# Side-chain swaps in a minibinder against a DUF3224 protein

The site on this DUF3224 domain-containing protein from Pseudomonadota posed a mixed chemical problem: its strands and loops set greasy side chains among serines, glycines and charges. A helical binder of 63 residues had to cover that surface while offsetting the cost of taking polar groups out of water.

Target: MKNFLITFLLTLFAVSSMASDHKKSSITFTERQPSAKMEITSVQLKKGGGIIMAEGTMGEYGRVYTTFELTADSGRAGGLVTGEGRGFGPDGYFGYASFSGVYHREGTTFTMYTLVRLDDGTQNLDKIIFDGFTRTLTHDVHIVR

Starting binder: SKVEEIEDFLLGLAKQLIDDEDDLKKALKEIKEEAKEAKAKDTVDAAKEFVYKVFEVLEKYAN

Here is the predicted structure of the unmutated complex.
């Protein structure tokens, strides 16, 4: 019991240490929008990387499909990520995005920073965290004016 | 190339985040210099490092 609680607190402390002084930076990741949860639906392994597909829904408001292509660096602790997204909504809404960025892996957890261009011309800097063991992906959207 | 595509995104992001014209000019120059070095190496490692270095440039000059 105590060891489990200590481990949990250390994990929370490590995560909260990323919530630093917000006042000087307009691109910090400390201010979060409501997280979107997606599920990894397939993983295609390739020499030097892989392709991850994910799907998410906002109930009646929409469904999103994404493809992530990861290319590992020489140390395999990180690399490049590229991808495509498609959004489908009620009443015939259709949206498109493309993105490029970087990722870093610690254990089974991948942290990705992606530069996203939506079909309406909006540009986002997104932080994406996924875990290869739990097959969950959290997509935080940071709107860049 | 992947560096060129990422460079285009990062230059656009700099223009959105940096209001001061002199700071913007400095940031754009630094980003282009880092891109040139990364393109010359043409490795995944160099491209990844380029992106993180540009994040530092943006934080340095962003309001």
């Amino acid at each position: 019991m105590k060891n489990f609680l200590i481990t949990f607190l250390l994990t929370l402390f490590a995560v909260s240490s990323m919530a630093s002084d917000h006042k000087k930076s307009s691109i910090t990741f400390t201010e979060r929008q409501p997280s979107a949860k997606m599920e990894i639906t397939s993983v295609q392994l390739k020499k030097g990387g892989g392709i991850i597909m994910a799907e998410g829904t906002m109930g009646e408001y929409g469904r999103v499909y994404t493809t992530f292509e990861l290319t590992a660096d020489s140390g395999r602790a990180g690399g490049l990520v590229t991808g495509e997204g498609r959004g489908f909504g009620p009443d015939g809404y259709f949206g498109y995005a493309s993105f490029s960025g970087v990722y870093h892996r610690e254990g089974t957890t991948f942290t990705m920073y992606t530069l996203v261009r939506l079909d309406d011309g909006t540009q986002n800097l997104d932080k994406i965290i996924f875990d290869g063991f739990t097959r969950t992906l959290t997509h935080d959207v940071h709107i860049v004016r | 190339s992947k560096v060129e595509e990422i460079e285009d995104f990062l230059l656009g992001l700099a223009k959105q985040l940096i209001d001061d014209e002199d700071d913007l000019k400095k940031a754009l120059k630094e980003i282009k210099e880092e891109a040139k070095e990364a393109k010359a190496k043409d490795t995944v490692d160099a491209a990844k490092e380029f992106v993180y270095k540009v994040f530092e440039v943006l934080e340095k000059y962003a309001n």

All complexes were modeled, so every contact and binding outcome is a prediction rather than a measurement. Each round was compared with the parent sequence, the best design up to that point.

## Round 1: F9K and V54G

Binder F9, on helix 1, lay against target S100, L115 and R117, while V54, on helix 3, had no lasting contact. The pair brought a large predicted gain and was kept. K9 hydrogen-bonded to target S98 and S100, and the binder's D8 backbone bonded to R117. An amine plausibly suited the serines better than a ring, though neither swap was isolated.

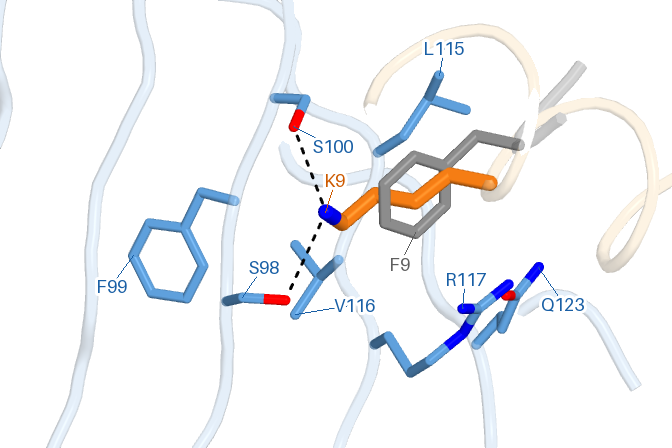
F9K near target S98, S100 and L115, with the old side chain gray, the new one orange and target residues blue. In every panel, a dashed line is a polar contact in that particular model; the text counts only contacts that most of the models share.

## Round 2: L13F

On helix 1, L13 touched target V144. Predicted binding hardly changed, and leucine stayed. In a shifted pose, F13 reached target L115, Q123 and N124, but binder Q16 stopped resting against Q123, perhaps canceling any benefit.

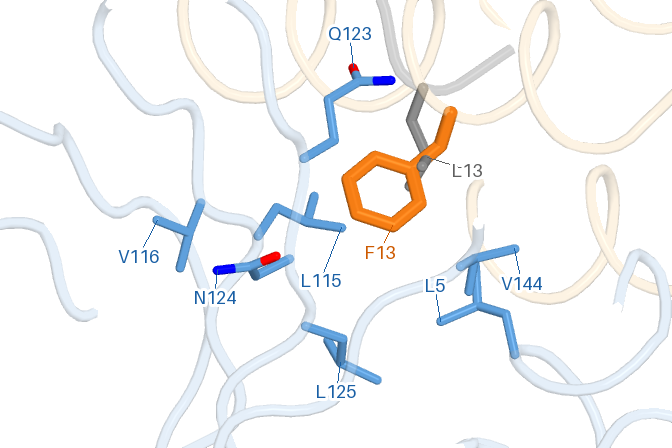
L13F among target L115, Q123, N124 and V144.

## Round 3: K9R

The binder's K9 hydrogen-bonded to target S98 and S100. With arginine, the design was predicted to bind more tightly and became the parent sequence. R9 bonded to the target's S98 side chain and the backbone of S98 and L115, while binder E5 bonded to S100. The broad guanidinium group probably reached acceptors that lysine could not.

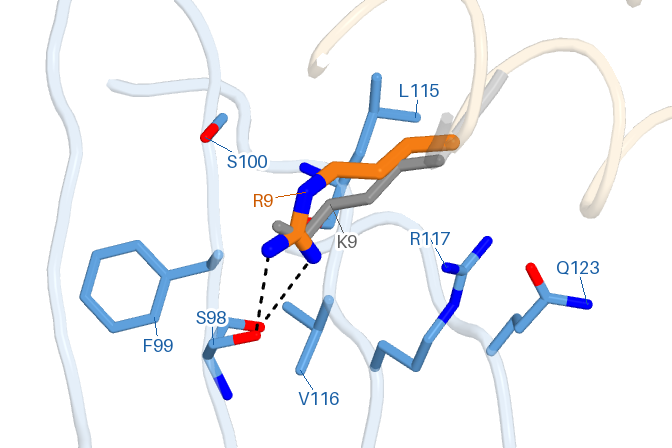
K9R beside target S98, S100 and L115.

## Round 4: I6L

I6, on helix 1, only grazed target L80, S100 and L115. The swap was predicted to be helpful and was carried forward. L6 settled against S100, possibly because branching farther from the backbone fitted this spot better.

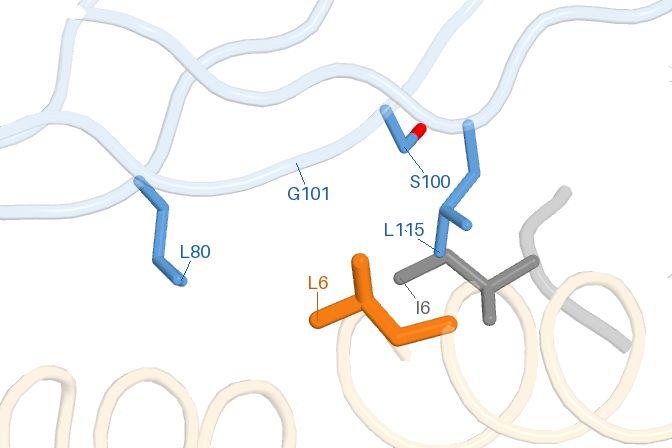
I6L near target L80, S100 and L115.

## Round 5: R9K and E33K

Binder R9 bonded to the target backbone at S98 and L115; E33, on helix 2, had no regular partner. This variant was predicted to bind worse and was dropped. K9 bonded to target S98 and S100 but lacked arginine's bonds to the backbone. That agreed with round 3, although E33K may have contributed.

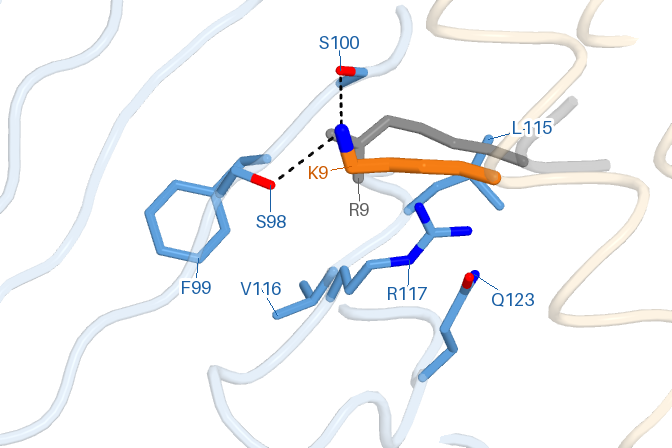
R9K beside target S98, S100 and L115.

## Round 6: L6R and V51L

Binder L6 rested on target S100, and V51, on helix 3, on target V102. A large predicted loss ruled the pair out. The variant could not be placed reliably on the target, so contacts could not explain the result or assign blame.

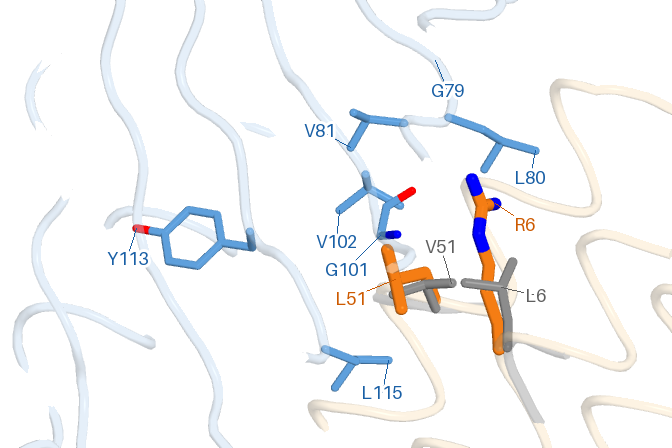
L6R and V51L laid onto the parent sequence's pose, near target L80, V102 and L115.

## Round 7: A62Q

In the binder's terminal loop, A62 touched target I27 and used its backbone to hydrogen-bond with S25 and S26. Glutamine was predicted to be harmless but was not adopted. Q62 traded those contacts for target T28, suggesting that this end tolerated rearrangement.

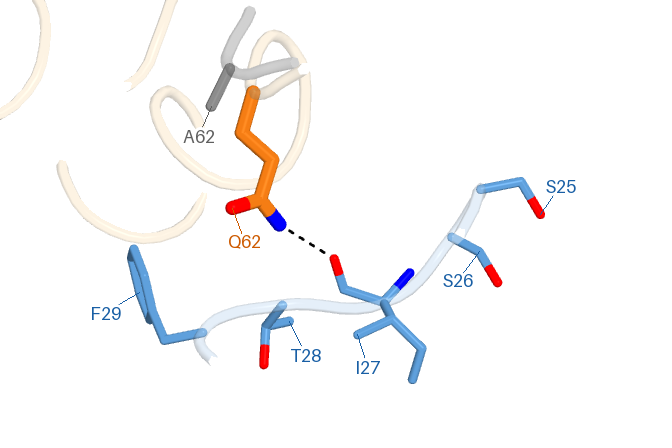
A62Q alongside target S25, S26, I27 and T28.

## Round 8: V51F

Binder V51 sat against target V102. The phenylalanine variant was predicted to bind more weakly and was set aside. F51 also reached target G101, Y113 and L115, but the pose moved, parting binder F55 from Y113 and breaking binder E5's bond to S100. The ring may have been too bulky for the original fit.

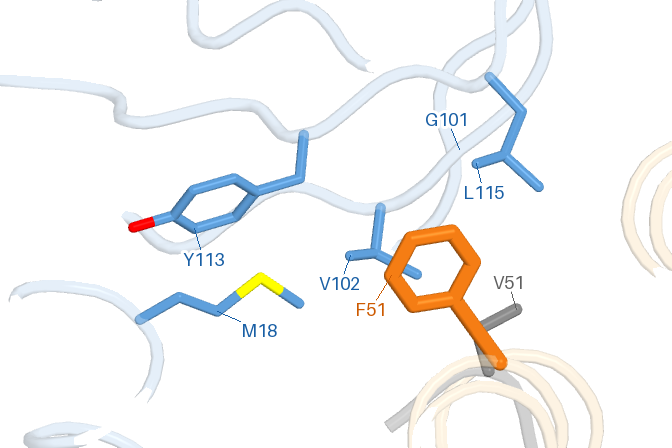
V51F among target G101, V102, Y113 and L115.

## Round 9: R9Y and L58W

Binder R9 bonded to target S98 and L115, while L58, on helix 3, touched target I27. Together the swaps were predicted to be very harmful, and neither was kept. Y9 spread over target F99, S100 and L115 through R117 without hydrogen bonds, and W58 met L115. Losing arginine's bonds was a likely cause, but tryptophan's share remained unknown.

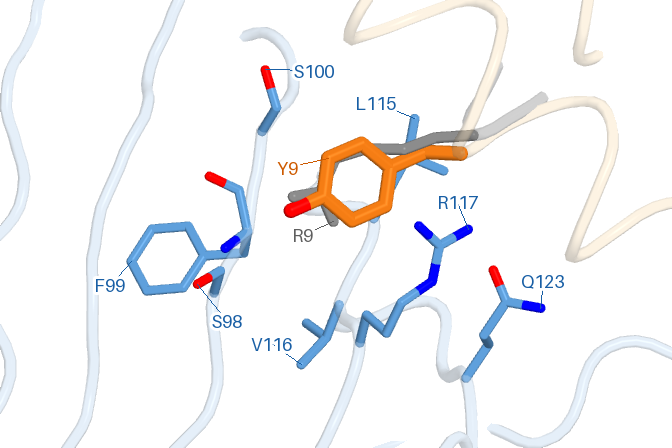
R9Y near target F99, S100, L115 and R117.

## Round 10: D45Y and E49T

On helix 3, D45 hydrogen-bonded to target S74 while close to the likewise negative D73; E49 made no persistent contact. The result was a predicted loss, so the parent sequence stood. Y45 touched D73 but lost the S74 bonds, which may have outweighed relief from repulsion. E49T was not tested separately.

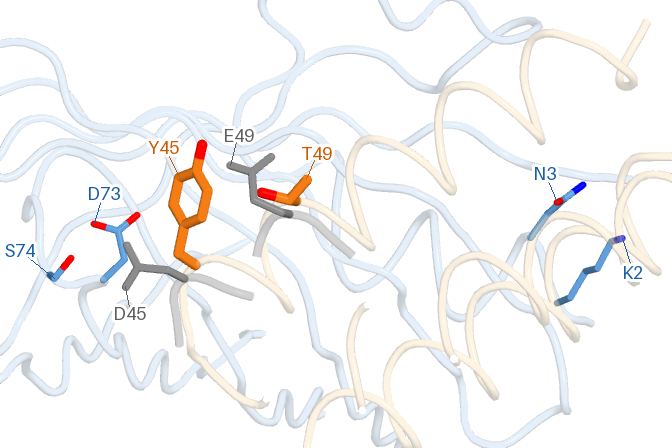
D45Y and E49T with target D73 and S74.

## Round 11: L17I

L17, on helix 1, leaned on target I27. Predicted binding stayed about level, and leucine was retained. I17 had no stable target contact, implying that this one contributed little.

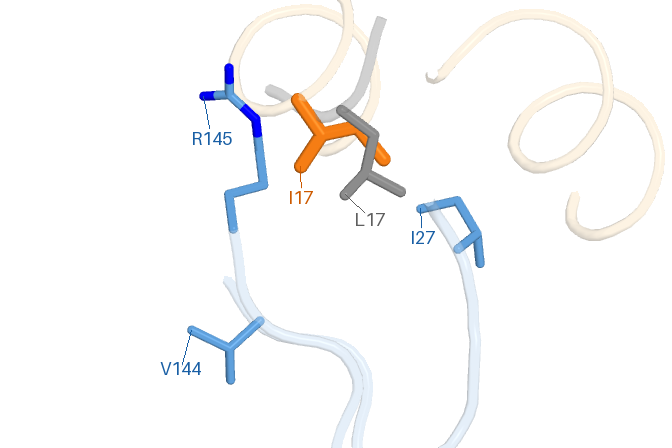
L17I with target I27, V144 and R145.

## Round 12: R9I

Besides bonding to target S98 and L115, binder R9 lay along F99 and S100. The isoleucine variant was predicted to bind far worse and was discarded. I9 touched target L115 and Q123, and binder G12 lost its backbone bond to Q123. A short hydrocarbon apparently could not replace arginine's reach and donors.

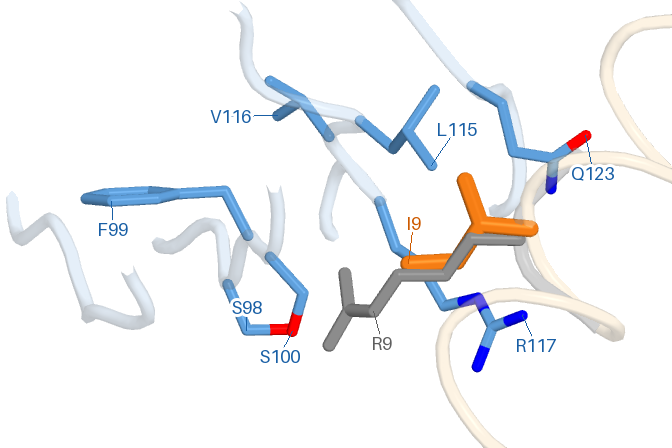
R9I near target S98, L115 and Q123.

## Round 13: L6F

The binder's L6 contacted target S100. Phenylalanine produced a large predicted loss, so leucine remained. F6 added target G101 and L115, but binder E5's bond to S100 disappeared. The ring probably crowded this spot despite touching more of it.

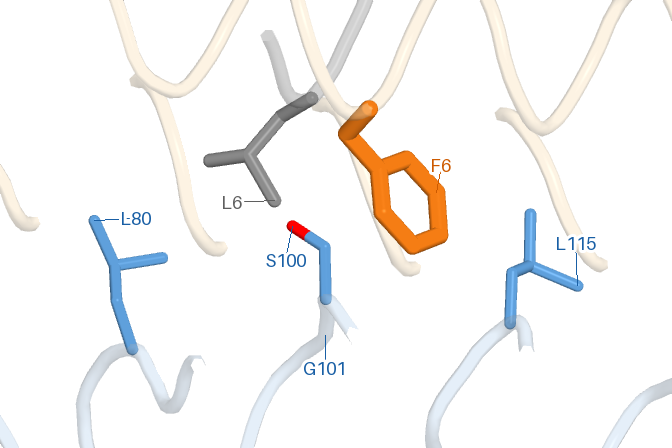
L6F beside target S100, G101 and L115.

## Round 14: Q16W

Q16, on helix 1, lay against target Q123 and bonded to its backbone. The swap was predicted to be harmful and was rejected. W16 preserved those interactions and added target T122, while binder A62 left target I27. The local contacts offered no clear explanation.

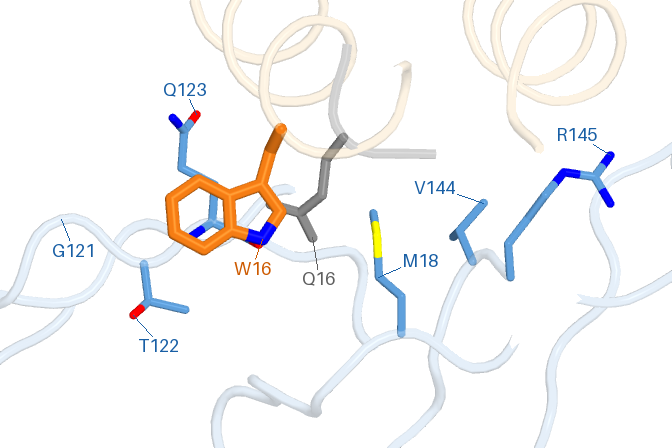
Q16W near target T122 and Q123.

## Round 15: L6I and K48R

Binder L6 touched target S100; K48, on helix 3, formed a salt bridge with target D73 and lay against G79 and V102. Predicted to bind more weakly, the variant went no further. R48 kept the bridge and added a hydrogen bond to target H104, whereas I6 again only skimmed the surface. Reversing round 4 could explain the loss, leaving K48R's own effect unresolved.

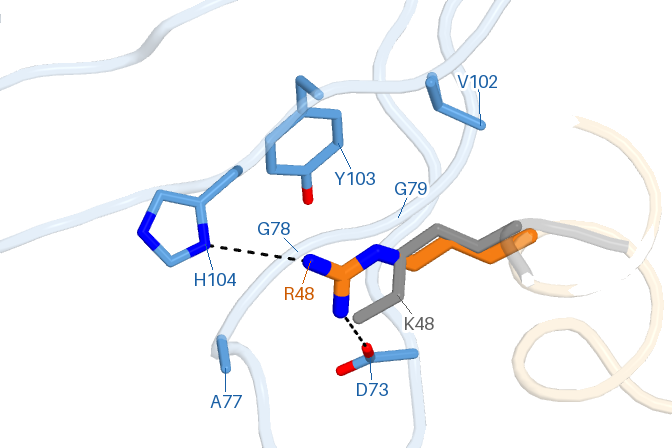
K48R among target D73, V102 and H104.

## Round 16: Y52F

Y52, on helix 3, rested against target V102. Removing its hydroxyl gave a predicted loss, and tyrosine stayed. F52 still touched V102; elsewhere, binder A62 left target I27 and binder D19 gained a salt bridge with target R145. These contacts did not reveal why the hydroxyl mattered.

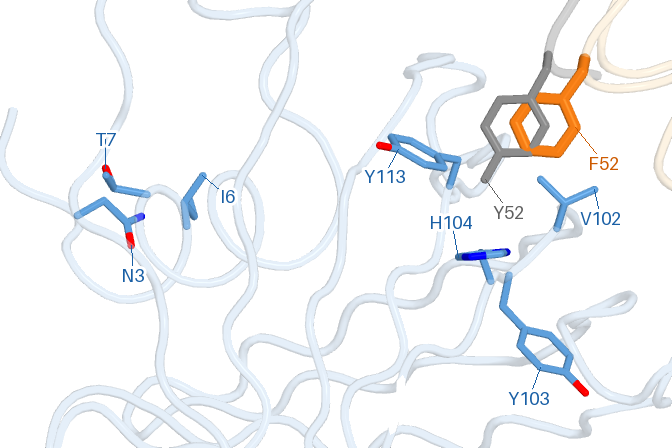
Y52F near target V102, H104 and Y113.

## Round 17: R9D

Binder R9 donated hydrogen bonds to target S98 and L115. With aspartate, the design was predicted to bind far more weakly and was not kept. D9 bonded to target S100 and formed a salt bridge with R117, but the pose shifted, and binder E5, D8 and G12 each lost a polar interaction. The new bridge seemingly could not repay the disrupted network.

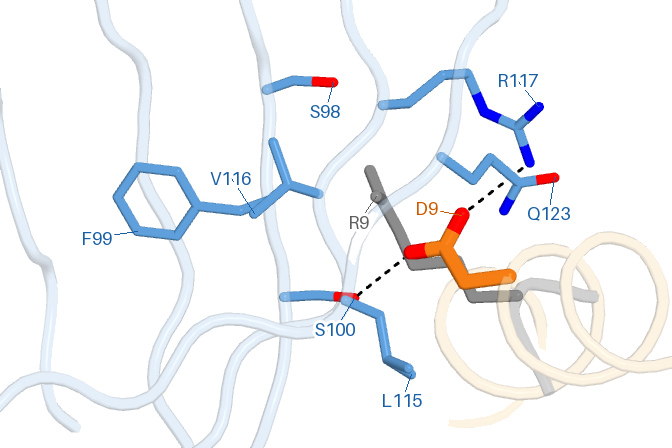
R9D beside target S100, L115 and R117.

## The resulting design: I6L, F9R and V54G

The best design came from round 4. It was predicted to bind far better than the start, with a confidently modeled interface.

Final binder: SKVEELEDRLLGLAKQLIDDEDDLKKALKEIKEEAKEAKAKDTVDAAKEFVYKGFEVLEKYAN

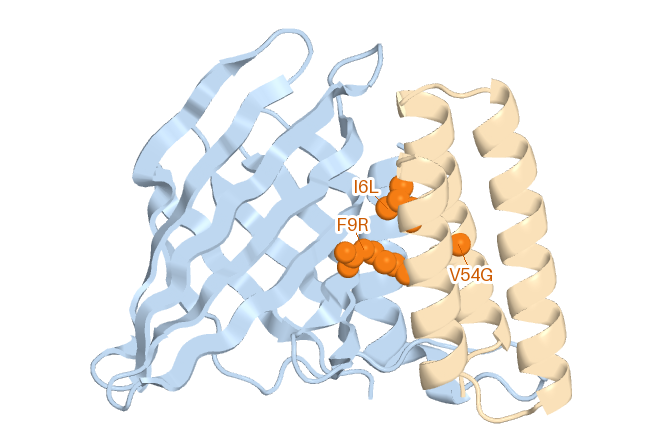
The whole final complex, with the target pale blue, the binder pale orange and side chains changed from the start as orange spheres.

## What this target wants

The predictions most clearly favored a long hydrogen-bond donor at binder position 9. Arginine, which reached target S98 and the L115 backbone, did better than lysine, while isoleucine and aspartate fared far worse than arginine. Position 6 favored leucine against target S100. Around them, binder E5, D8, G12 and Q16 supplied polar links to target S100, R117 and Q123.

On helix 3, the models favored compact V51 and hydroxyl-bearing Y52 over target V102. Binder D45 bonded to target S74 and binder K48 paired with target D73, though neither was varied alone. Binder F55, never swapped, covered target Y113, L115 and L125. Binder positions 13, 17 and 62 tolerated the swaps tried.

The predictions argued against introducing large rings at binder positions 6, 16 and 51, where extra contact came with weaker predicted binding, and against giving up the hydrogen bonds around R9.